# An antibody Fv against a Clostridium Dabb family protein

The starting design was an antibody Fv that sat against a largely helical patch of a Dabb family protein from Clostridium, using CDR-H3 and all three light-chain CDRs. All structures and binding effects described here came from computational prediction, and none was measured.

Target sequence: MIRHIVSWNYREDLSKEENYKNARKVKEDLEGLKDKIEGIKFIEVIIDPIKSCTADVILISEFETMKELDYYQVHDEHVKVGKFIRANLTNRQCIDYEF

Starting design: VH: EVQLVESGGGLVQPGRSLRLSCAASGFIFRRSFMNWVRQAPGKGLEWVSGISGFYGTTSYADSVQGRFTISRDNGKNSLYLQMNSLRAEDTALYFCAKIWLGADDEEIGAVWGQGTMVTVSS VL: QSELTQPRSVSGSPGQSVTISCTGSSSDVGAFSVVHWYQQHPGKAPKLLISGNDDRASGVPDRFSGSKSGNTASLTISGLQAEDEADYYCQSFGGPLTTNVFGTGTDVTVL

The predicted pose of the binder on its target:
């Protein structure tokens, strides 16, 4: 199994309300990929992390093998969501590991 | 700055072997999908072989399957192509290429080296 | 081995628009895989123009645009300039990321 975790921060040049609206759209669009892309075993986006968290938006996803993660990465539906994310969130960090 | 520098090309006789190298810098090599792509004189781009990052999963074009071996050394940021049983039709400029889809990585786009020429001739 | 079909050549006058199509030649070239576009001038290495169907690479002028619908990707060069005279290739994935498929290439001539 592969666990793929990604975190982002809000844009400093957007209002709190605009950033939260964008975060809700990211959550909806990323979690919706489970119905559009084969091989996603688990997907969840956290937009209300607890106070100790330094990230504002967190993707948690799981794939059976590296092949499924690779397919996800090049998939048209994922790339569409990724374009919105790159325009509206910052400071991307990625944690990938096998379990 | 992202750079790829190929070496190891030359003139060889049919049936002989060559080993190509590609030195990479300016990106996280161990995560990158790396490729060899060739271009025969006056022809288009032909994908030759690819290798994934951590696990080194390999793929080959039918025209080179069983004769060429792609490999990587993530400790040295280096990509290799072992070319055995060379034929005249393998004559081409060989490019090392990073292809990167940015969903999980902020390094955007593909990067190509300048190529190393392989000439297979009697 | 699959390949992506492109027109052999396209021509236009300075200031006009040209569009290059890129169509899968087999069912193995997935309608769901992204397409990248490269420009290659004579004697030079290919240069990335468009990644992920429609994202311009850094430093690429706005006159270059990409799109994809189903099995067909398109590169459009609007406001054609003499320096755009080059070969253009599309590229996609054959399922696994380790398997790449290149287009047949298109020679763009500026009249």
């Amino acid at each position: 199994m592969i666990r793929h975790i990604v975190s982002w921060n809000y844009r400093e040049d957007l209002s709190k309300e605009e950033n939260y609206k964008n975060a809700r759209k990211v959550k909806e669009d990323l979690e919706g990929l489970k119905d559009k892309i084969e091989g996603i075993k688990f997907i969840e986006v956290i937009i209300d992390p607890i106070k100790s968290c330094t990230a504002d938006v967190i993707l948690i996803s799981e794939f059976e093998t590296m092949k499924e993660l690779d397919y996800y990465q090049v998939h048209d539906e994922h790339v569409k969501v990724g374009k919105f994310i790159r325009a509206n969130l910052t400071n991307r960090q990625c944690i990938d590991y096998e379990f | 700055e992202v750079q790829l520098v190929e070496s190891g090309g030359g003139l060889v006789q049919p049936g002989r072997s060559l080993r190509l190298s590609c030195a990479a810098s300016g990106f996280i090599f161990r995560r990158s999908f790396m490729n060899w792509v060739r271009q025969a004189p006056g022809k288009g781009l032909e994908w030759v072989s690819g290798i994934s990052g951590f696990y080194g999963t390999t793929s080959y074009a039918d025209s080179v399957q069983g004769r060429f071996t792609i490999s990587r050394d993530n400790g040295k940021n280096s990509l290799y192509l072992q070319m055995n049983s060379l034929r005249a039709e393998d004559t081409a400029l060989y490019f090392c290429a990073k292809i990167w889809l940015g969903a999980d990585d902020e390094e955007i786009g593909a990067v190509w080296g300048q190529g190393t020429m392989v000439t297979v001739s009697s | 081995q699959s390949e992506l079909t492109q027109p052999r050549s396209v021509s236009g006058s300075p200031g006009q628009s040209v569009t290059i199509s890129c169509t899968g030649s087999s069912s193995d070239v997935g309608a769901f895989s992204v397409v990248h576009w490269y420009q290659q001038h004579p004697g030079k290495a290919p240069k990335l123009l468009i990644s992920g169907n429609d994202d311009r690479a850094s430093g690429v002028p706005d006159r270059f645009s990409g799109s994809k619908s189903g099995n067909t990707a398109s590169l459009t060069i609007s406001g054609l300039q003499a320096e755009d005279e080059a070969d253009y290739y599309c590229q996609s994935f054959g399922g696994p990321l380790t398997t790449n498929v290149f287009g047949t290439g298109t020679d763009v001539t500026v009249l």

Binder residues carry the prefix H: or L: for the heavy or light chain, and target residues carry none. Numbering runs sequentially along each chain and follows no antibody scheme.

Target Val74 was surrounded by H:Leu101, L:Val34, L:Phe93 and L:Leu97. CDR-L1 formed backbone-to-backbone hydrogen bonds with Val74 and Asp76, and Asp76 also met L:Asn53 and framework residue L:Lys68. In CDR-L2, L:Asp54 paired with Lys83, and L:Asp55 with both Lys83 and Arg86. CDR-H3 reached His4, His78 and Arg92. Each variant was built on and compared with the best design so far, called the template.

## CDR-L3

The first change, L:Phe93Tyr, added a hydroxyl to a ring that rested against Val74. Predicted affinity increased, and the variant became the template. The tyrosine kept the Val74 contact, while H:Asp104 lost a backbone hydrogen bond to Arg92. No new partner appeared for the hydroxyl, so the contacts did not explain the gain.

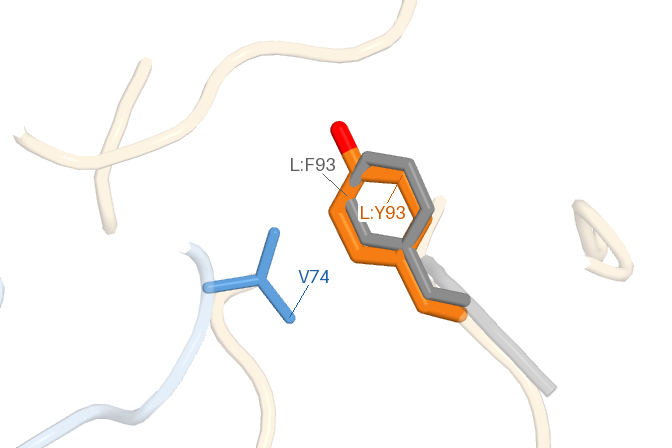
L:Phe93Tyr beside Val74, with the old side chain in gray, the new one in orange and the target in blue. Dashes in these pictures mark polar contacts in a single prediction; the discussion ignores those that don't recur across predictions.

L:Pro96Phe replaced a proline that only grazed Lys67. Computed binding was essentially unchanged, and the template was kept. The phenylalanine was just as loosely associated with Lys67, suggesting that its extra surface found little to cover. Elsewhere, Arg86 gained a salt bridge with H:Glu106 and lost a hydrogen bond to the H:Ala103 backbone.

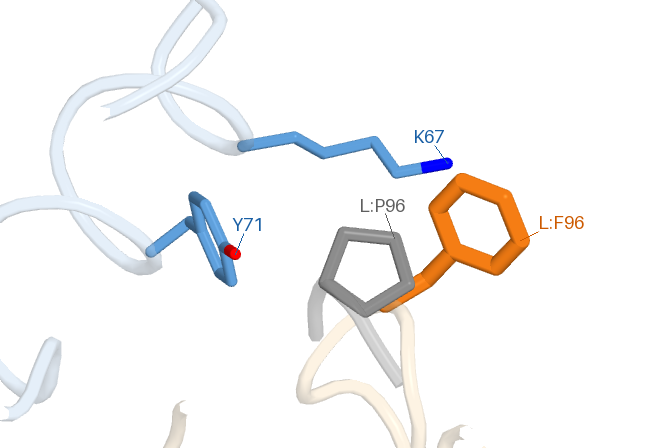
L:Pro96Phe with target Lys67 and Tyr71.

L:Tyr93Gln exchanged the ring lying against Val74 for a flexible amide. The predicted effect was strongly negative. No reliable bound arrangement emerged, so the new contacts could not be read. Since phenylalanine and tyrosine both served here, the position probably needed a broad ring face against the valine's methyl groups.

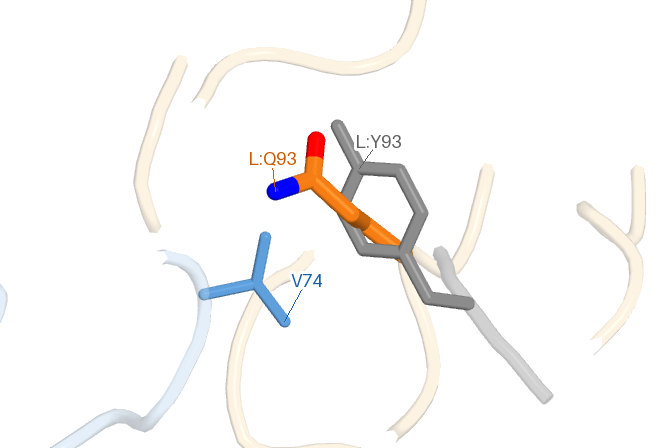
L:Tyr93Gln laid onto the template's pose, beside Val74.

## The target surface from Asp70 to Lys83

In CDR-L2, L:Asn53Tyr replaced an asparagine that hydrogen-bonded to Asp76. Computed binding went down sharply, and the Fv could not be placed with confidence. A short amide can donate a hydrogen bond to a carboxylate at close range, and the much longer tyrosine may have been unable to do so without crowding the interface.

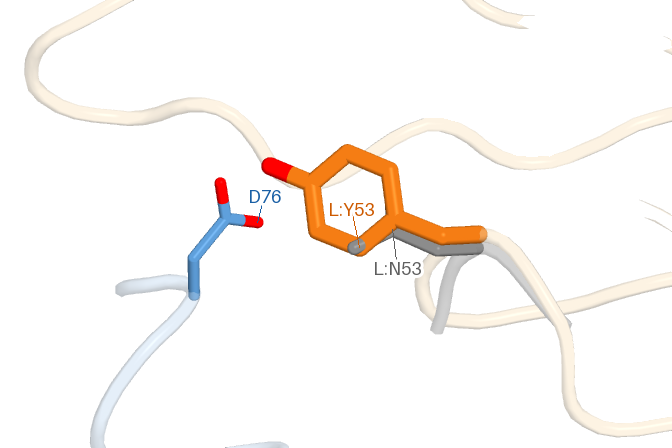
L:Asn53Tyr superimposed on the template's pose, with Asp76.

L:Val34Ile lengthened a CDR-L1 residue that touched Val74 and Val79 and used its backbone to hydrogen-bond with Val74 and Asp76. Predicted affinity stayed about level, so valine was retained. Isoleucine preserved both nonpolar contacts and the backbone bond to Val74, but not the bond to Asp76. The site appeared to have room for one more carbon without rewarding it.

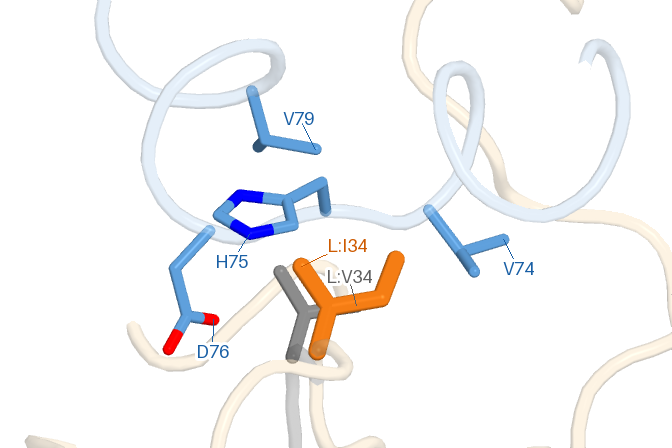
L:Val34Ile among Val74, His75, Asp76 and Val79.

In CDR-H3, H:Trp100Asn changed a tryptophan that, in the template, lay across Asp70 and Val74. This was predicted to impair binding severely, and it left the binding mode uncertain. A small polar side chain probably could not replace the wide indole surface that had covered this part of the helix.

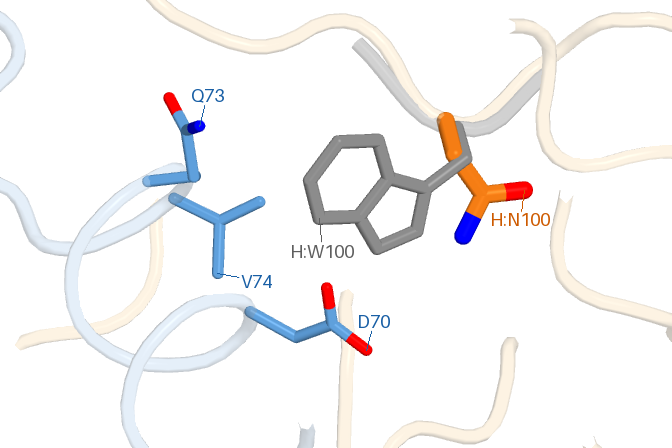
H:Trp100Asn with target Asp70, Gln73 and Val74.

L:Asp55Gln neutralized and lengthened a side chain that leaned on Lys83 in the template. Predicted affinity decreased steeply, with no dependable model of the complex. The aspartate had formed salt bridges with Lys83 and Arg86 in the starting design, so loss of negative charge beside this basic pair was a plausible cause, although the template's own model did not show those bridges.

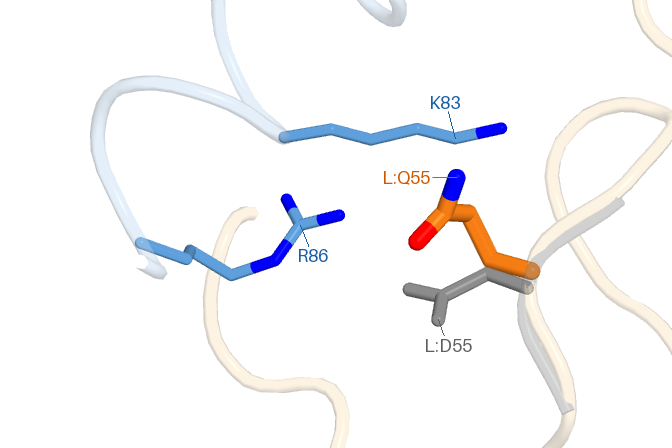
L:Asp55Gln laid onto the template's pose, near Lys83 and Arg86.

L:Val34Phe put an aromatic ring in place of the valine that contacted Val74 and Val79. The predicted effect was large and negative, and the pose was unresolved. Together with the neutral isoleucine result, this suggested a size limit. A ring here may have pushed CDR-L1 too far from the target for its backbone hydrogen bonds to form.

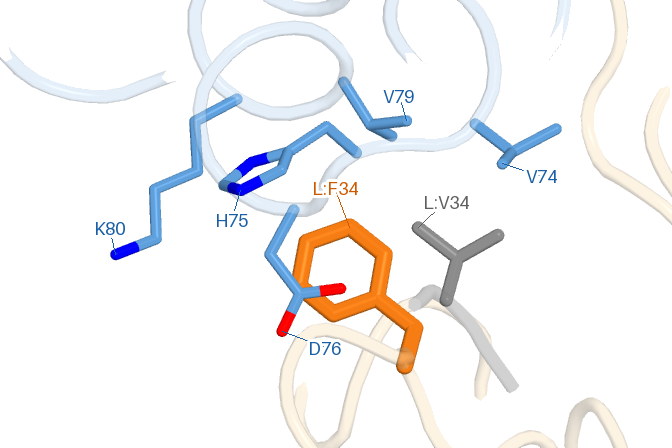
L:Val34Phe with Val74, His75, Asp76, Val79 and Lys80.

## Near Arg92 and Tyr71

H:Glu106Phe replaced a glutamate that lay along Arg92 and formed a salt bridge with it. Computed binding hardly moved, and the change was not carried forward. The phenylalanine still rested against Arg92, without the charge pairing. Either the salt bridge contributed little or contact between the ring and the arginine made up for it.

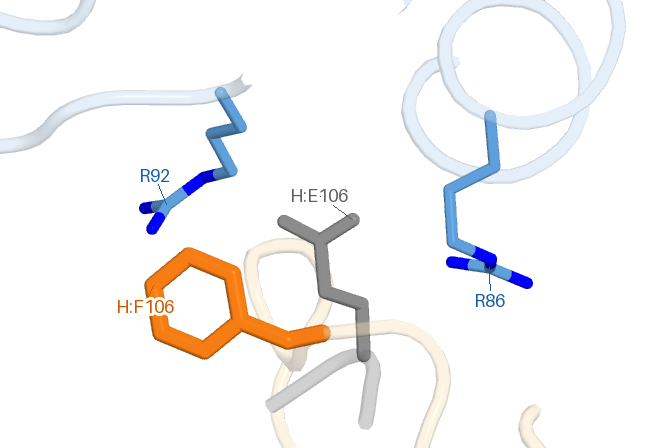
H:Glu106Phe with target Arg86 and Arg92.

L:Ser33Thr added a methyl group to a CDR-L1 serine that made only marginal contact with Val74 and Asp76. It was predicted to improve binding and joined L:Phe93Tyr in the template. The threonine now fitted against Tyr71 and Val74. Its methyl probably filled a small gap between these nonpolar surfaces while leaving the hydroxyl available.

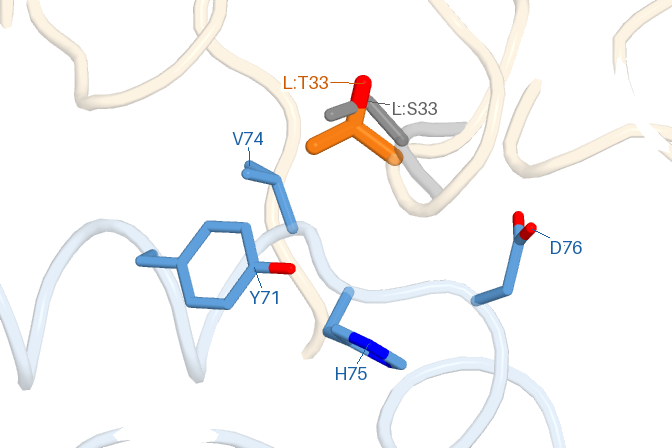
L:Ser33Thr among Tyr71, Val74, His75 and Asp76.

L:Thr33Met then placed a longer, unbranched side chain at the same contact with Tyr71 and Val74. Computed binding went down, and threonine stayed. Methionine touched the same target residues, so the contacts alone did not account for the loss. A compact, branched side chain may have suited the space better than a flexible one that had to become ordered on binding.

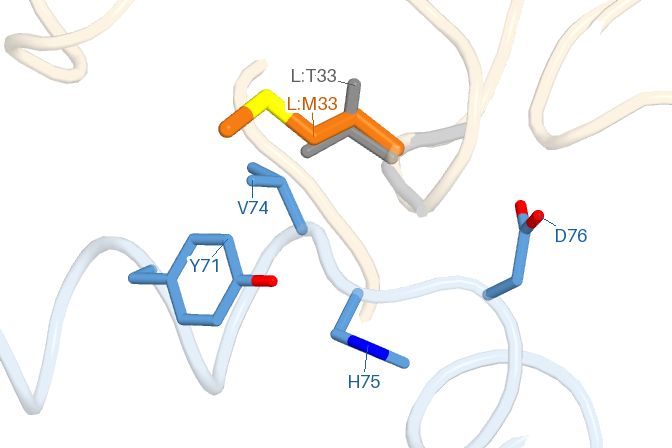
L:Thr33Met with Tyr71, Val74, His75 and Asp76.

## Polar contacts at Arg86 and Asp76

H:Glu106Asp shortened the glutamate, which in the updated template formed a salt bridge with Arg86. The predicted effect was neutral, and the template stood. Aspartate made no persistent contact with the target. With the earlier phenylalanine result, this implied that a salt bridge from this position mattered little, as is common for charge pairs exposed to water.

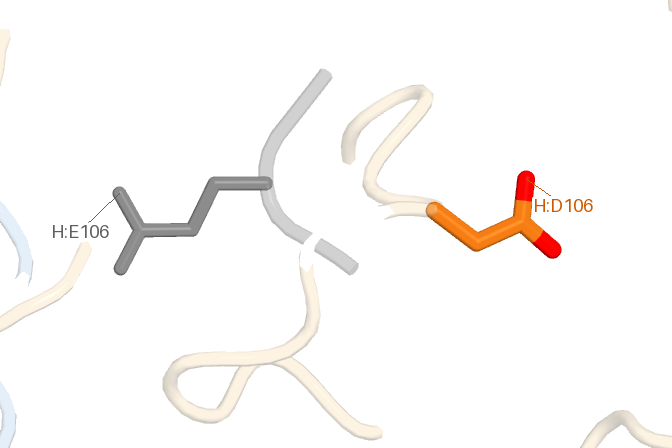
H:Glu106Asp with the template laid onto the variant's pose and no target residue near enough to draw.

L:Asn53Asp converted the amide that hydrogen-bonded to Asp76 into a carboxylate of nearly the same shape. Predicted affinity decreased greatly, and no trustworthy pose was obtained. The change removed a hydrogen-bond donor and probably set two negative charges side by side. Read alongside the tyrosine variant, it suggested that this position needed both small size and the ability to donate.

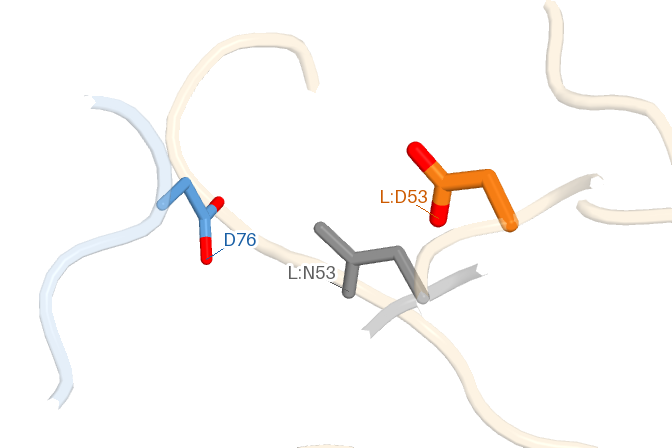
L:Asn53Asp beside target Asp76.

## The middle of CDR-H3

H:Gly102Glu introduced a charged side chain where glycine had lightly brushed Gln73 and Val74. The change was predicted to impair binding and was dropped. Glutamate made only a glancing contact with Gln73, and neighboring H:Ala103 lost both its backbone bond to Gln73 and its contact with His78. Glycine probably allowed a loop shape or close approach that held that neighbor in place.

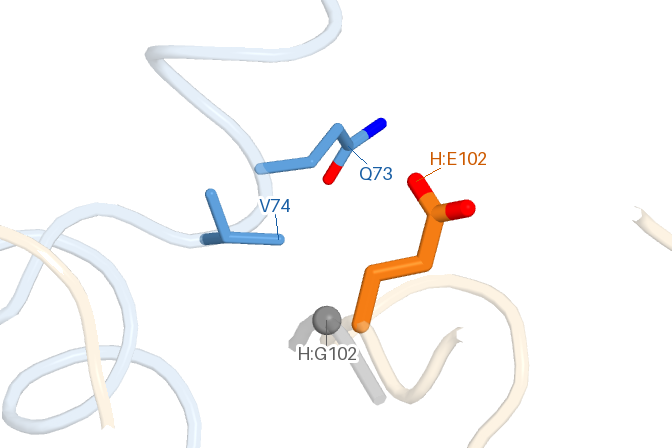
H:Gly102Glu with target Gln73 and Val74.

H:Ala103Tyr enlarged an alanine that nestled against His78 and Val79 and hydrogen-bonded through its backbone to Gln73 and Arg86. Predicted affinity was about the same, so alanine remained. The tyrosine lay instead against Gly82, Arg86 and Arg92. Meanwhile, H:Asp104 lost its hydrogen bond to Gln73 and its close packing with Arg92, and L:Asp55 lost the salt bridge it made with Arg86 in this template. The new surface seemed roughly to offset the lost interactions.

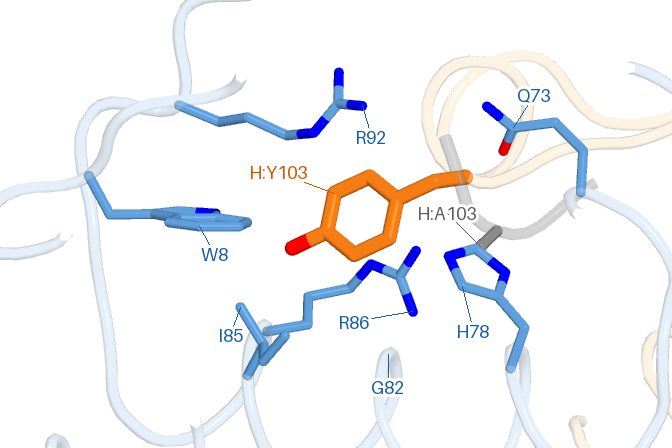
H:Ala103Tyr with nearby target residues including Gln73, His78, Gly82, Arg86 and Arg92.

H:Asp104Ser removed a carboxylate from a residue that hydrogen-bonded to Gln73 and lay against Arg92 in a salt bridge. Computed binding showed no clear shift, and the template was unchanged. Serine had no lasting target contact, so the contacts gave no reason for the tolerance. The aspartate's interactions may have only just repaid the cost of stripping water from its charge.

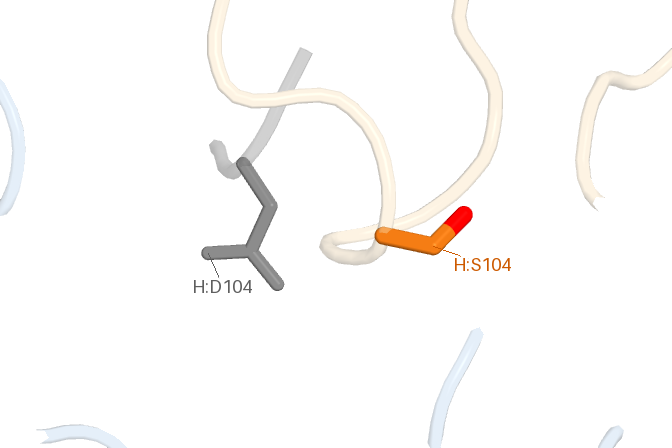
H:Asp104Ser with the template superimposed on the variant's pose and no target residue within drawing range.

## CDR-L1 at His75

L:Phe32Asn put a small amide in place of a phenylalanine that contacted His75 and shared a backbone hydrogen bond with Asp76. Computed binding went up, and the variant became the template. Asparagine kept both interactions, leaving the gain unexplained by contacts. The ring was apparently dispensable, and a polar residue may have been better suited to the surroundings of His75 and Asp76.

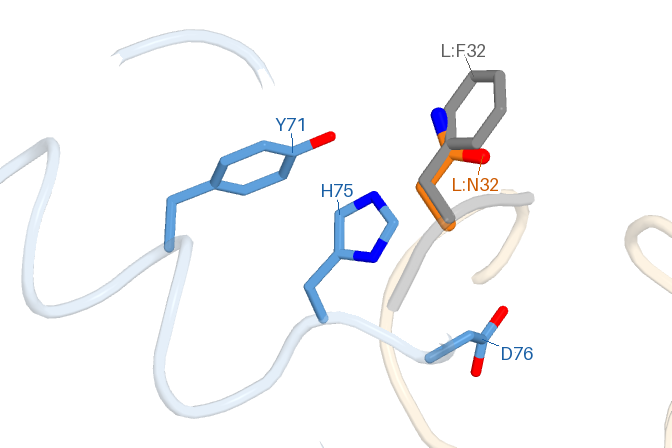
L:Phe32Asn with Tyr71, His75 and Asp76.

## The whole interface

The best design combined L:Phe32Asn/L:Ser33Thr/L:Phe93Tyr with an unchanged heavy chain. Its predicted binding was far better than that of the start, and its interface was modelled with confidence.

Final design: VH: EVQLVESGGGLVQPGRSLRLSCAASGFIFRRSFMNWVRQAPGKGLEWVSGISGFYGTTSYADSVQGRFTISRDNGKNSLYLQMNSLRAEDTALYFCAKIWLGADDEEIGAVWGQGTMVTVSS VL: QSELTQPRSVSGSPGQSVTISCTGSSSDVGANTVVHWYQQHPGKAPKLLISGNDDRASGVPDRFSGSKSGNTASLTISGLQAEDEADYYCQSYGGPLTTNVFGTGTDVTVL

In this model, H:Trp100, L:Thr33, L:Val34 and L:Tyr93 enclosed Val74, while L:Asn32, L:Asn53 and L:Lys68 held Asp76. The CDR-L2 aspartates faced Lys83 and Arg86, and H:Ala103 and H:Asp104 both bonded to Gln73. From CDR-H2, H:Tyr55 touched Met66 and hydrogen-bonded to Glu98, though no variant tested its contribution.

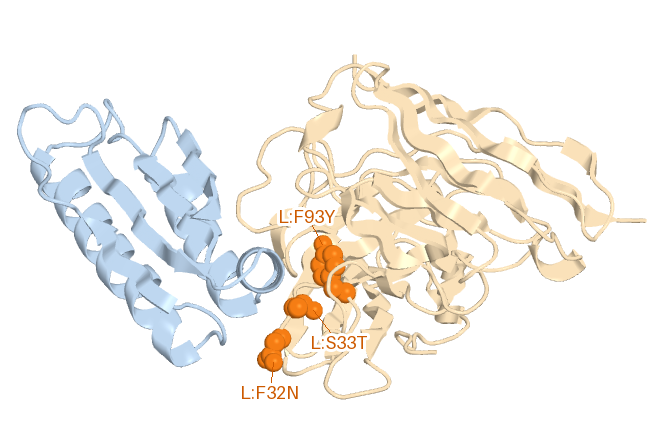
The final complex, with the target in pale blue, the binder in pale orange and the side chains changed by L:Phe32Asn/L:Ser33Thr/L:Phe93Tyr as orange spheres.

The predictions favored a closely fitted, mostly nonpolar cover for Val74. That meant tryptophan at H:100, an aromatic ring at L:93 with tyrosine preferred, threonine at L:33, and valine or isoleucine at L:34. Around this core they favored a short hydrogen-bond donor at L:53 for Asp76, aspartate at L:55 near Lys83 and Arg86, asparagine over phenylalanine at L:32, and glycine at H:102. Positions L:96, H:103, H:104 and H:106 accepted the changes tried without benefit. The predictions argued most strongly against replacing the rings around Val74 with amides, adding a ring at L:34 or L:53, placing a negative charge opposite Asp76, or neutralizing L:55. They also disfavored, less severely, a long side chain at L:33 or H:102.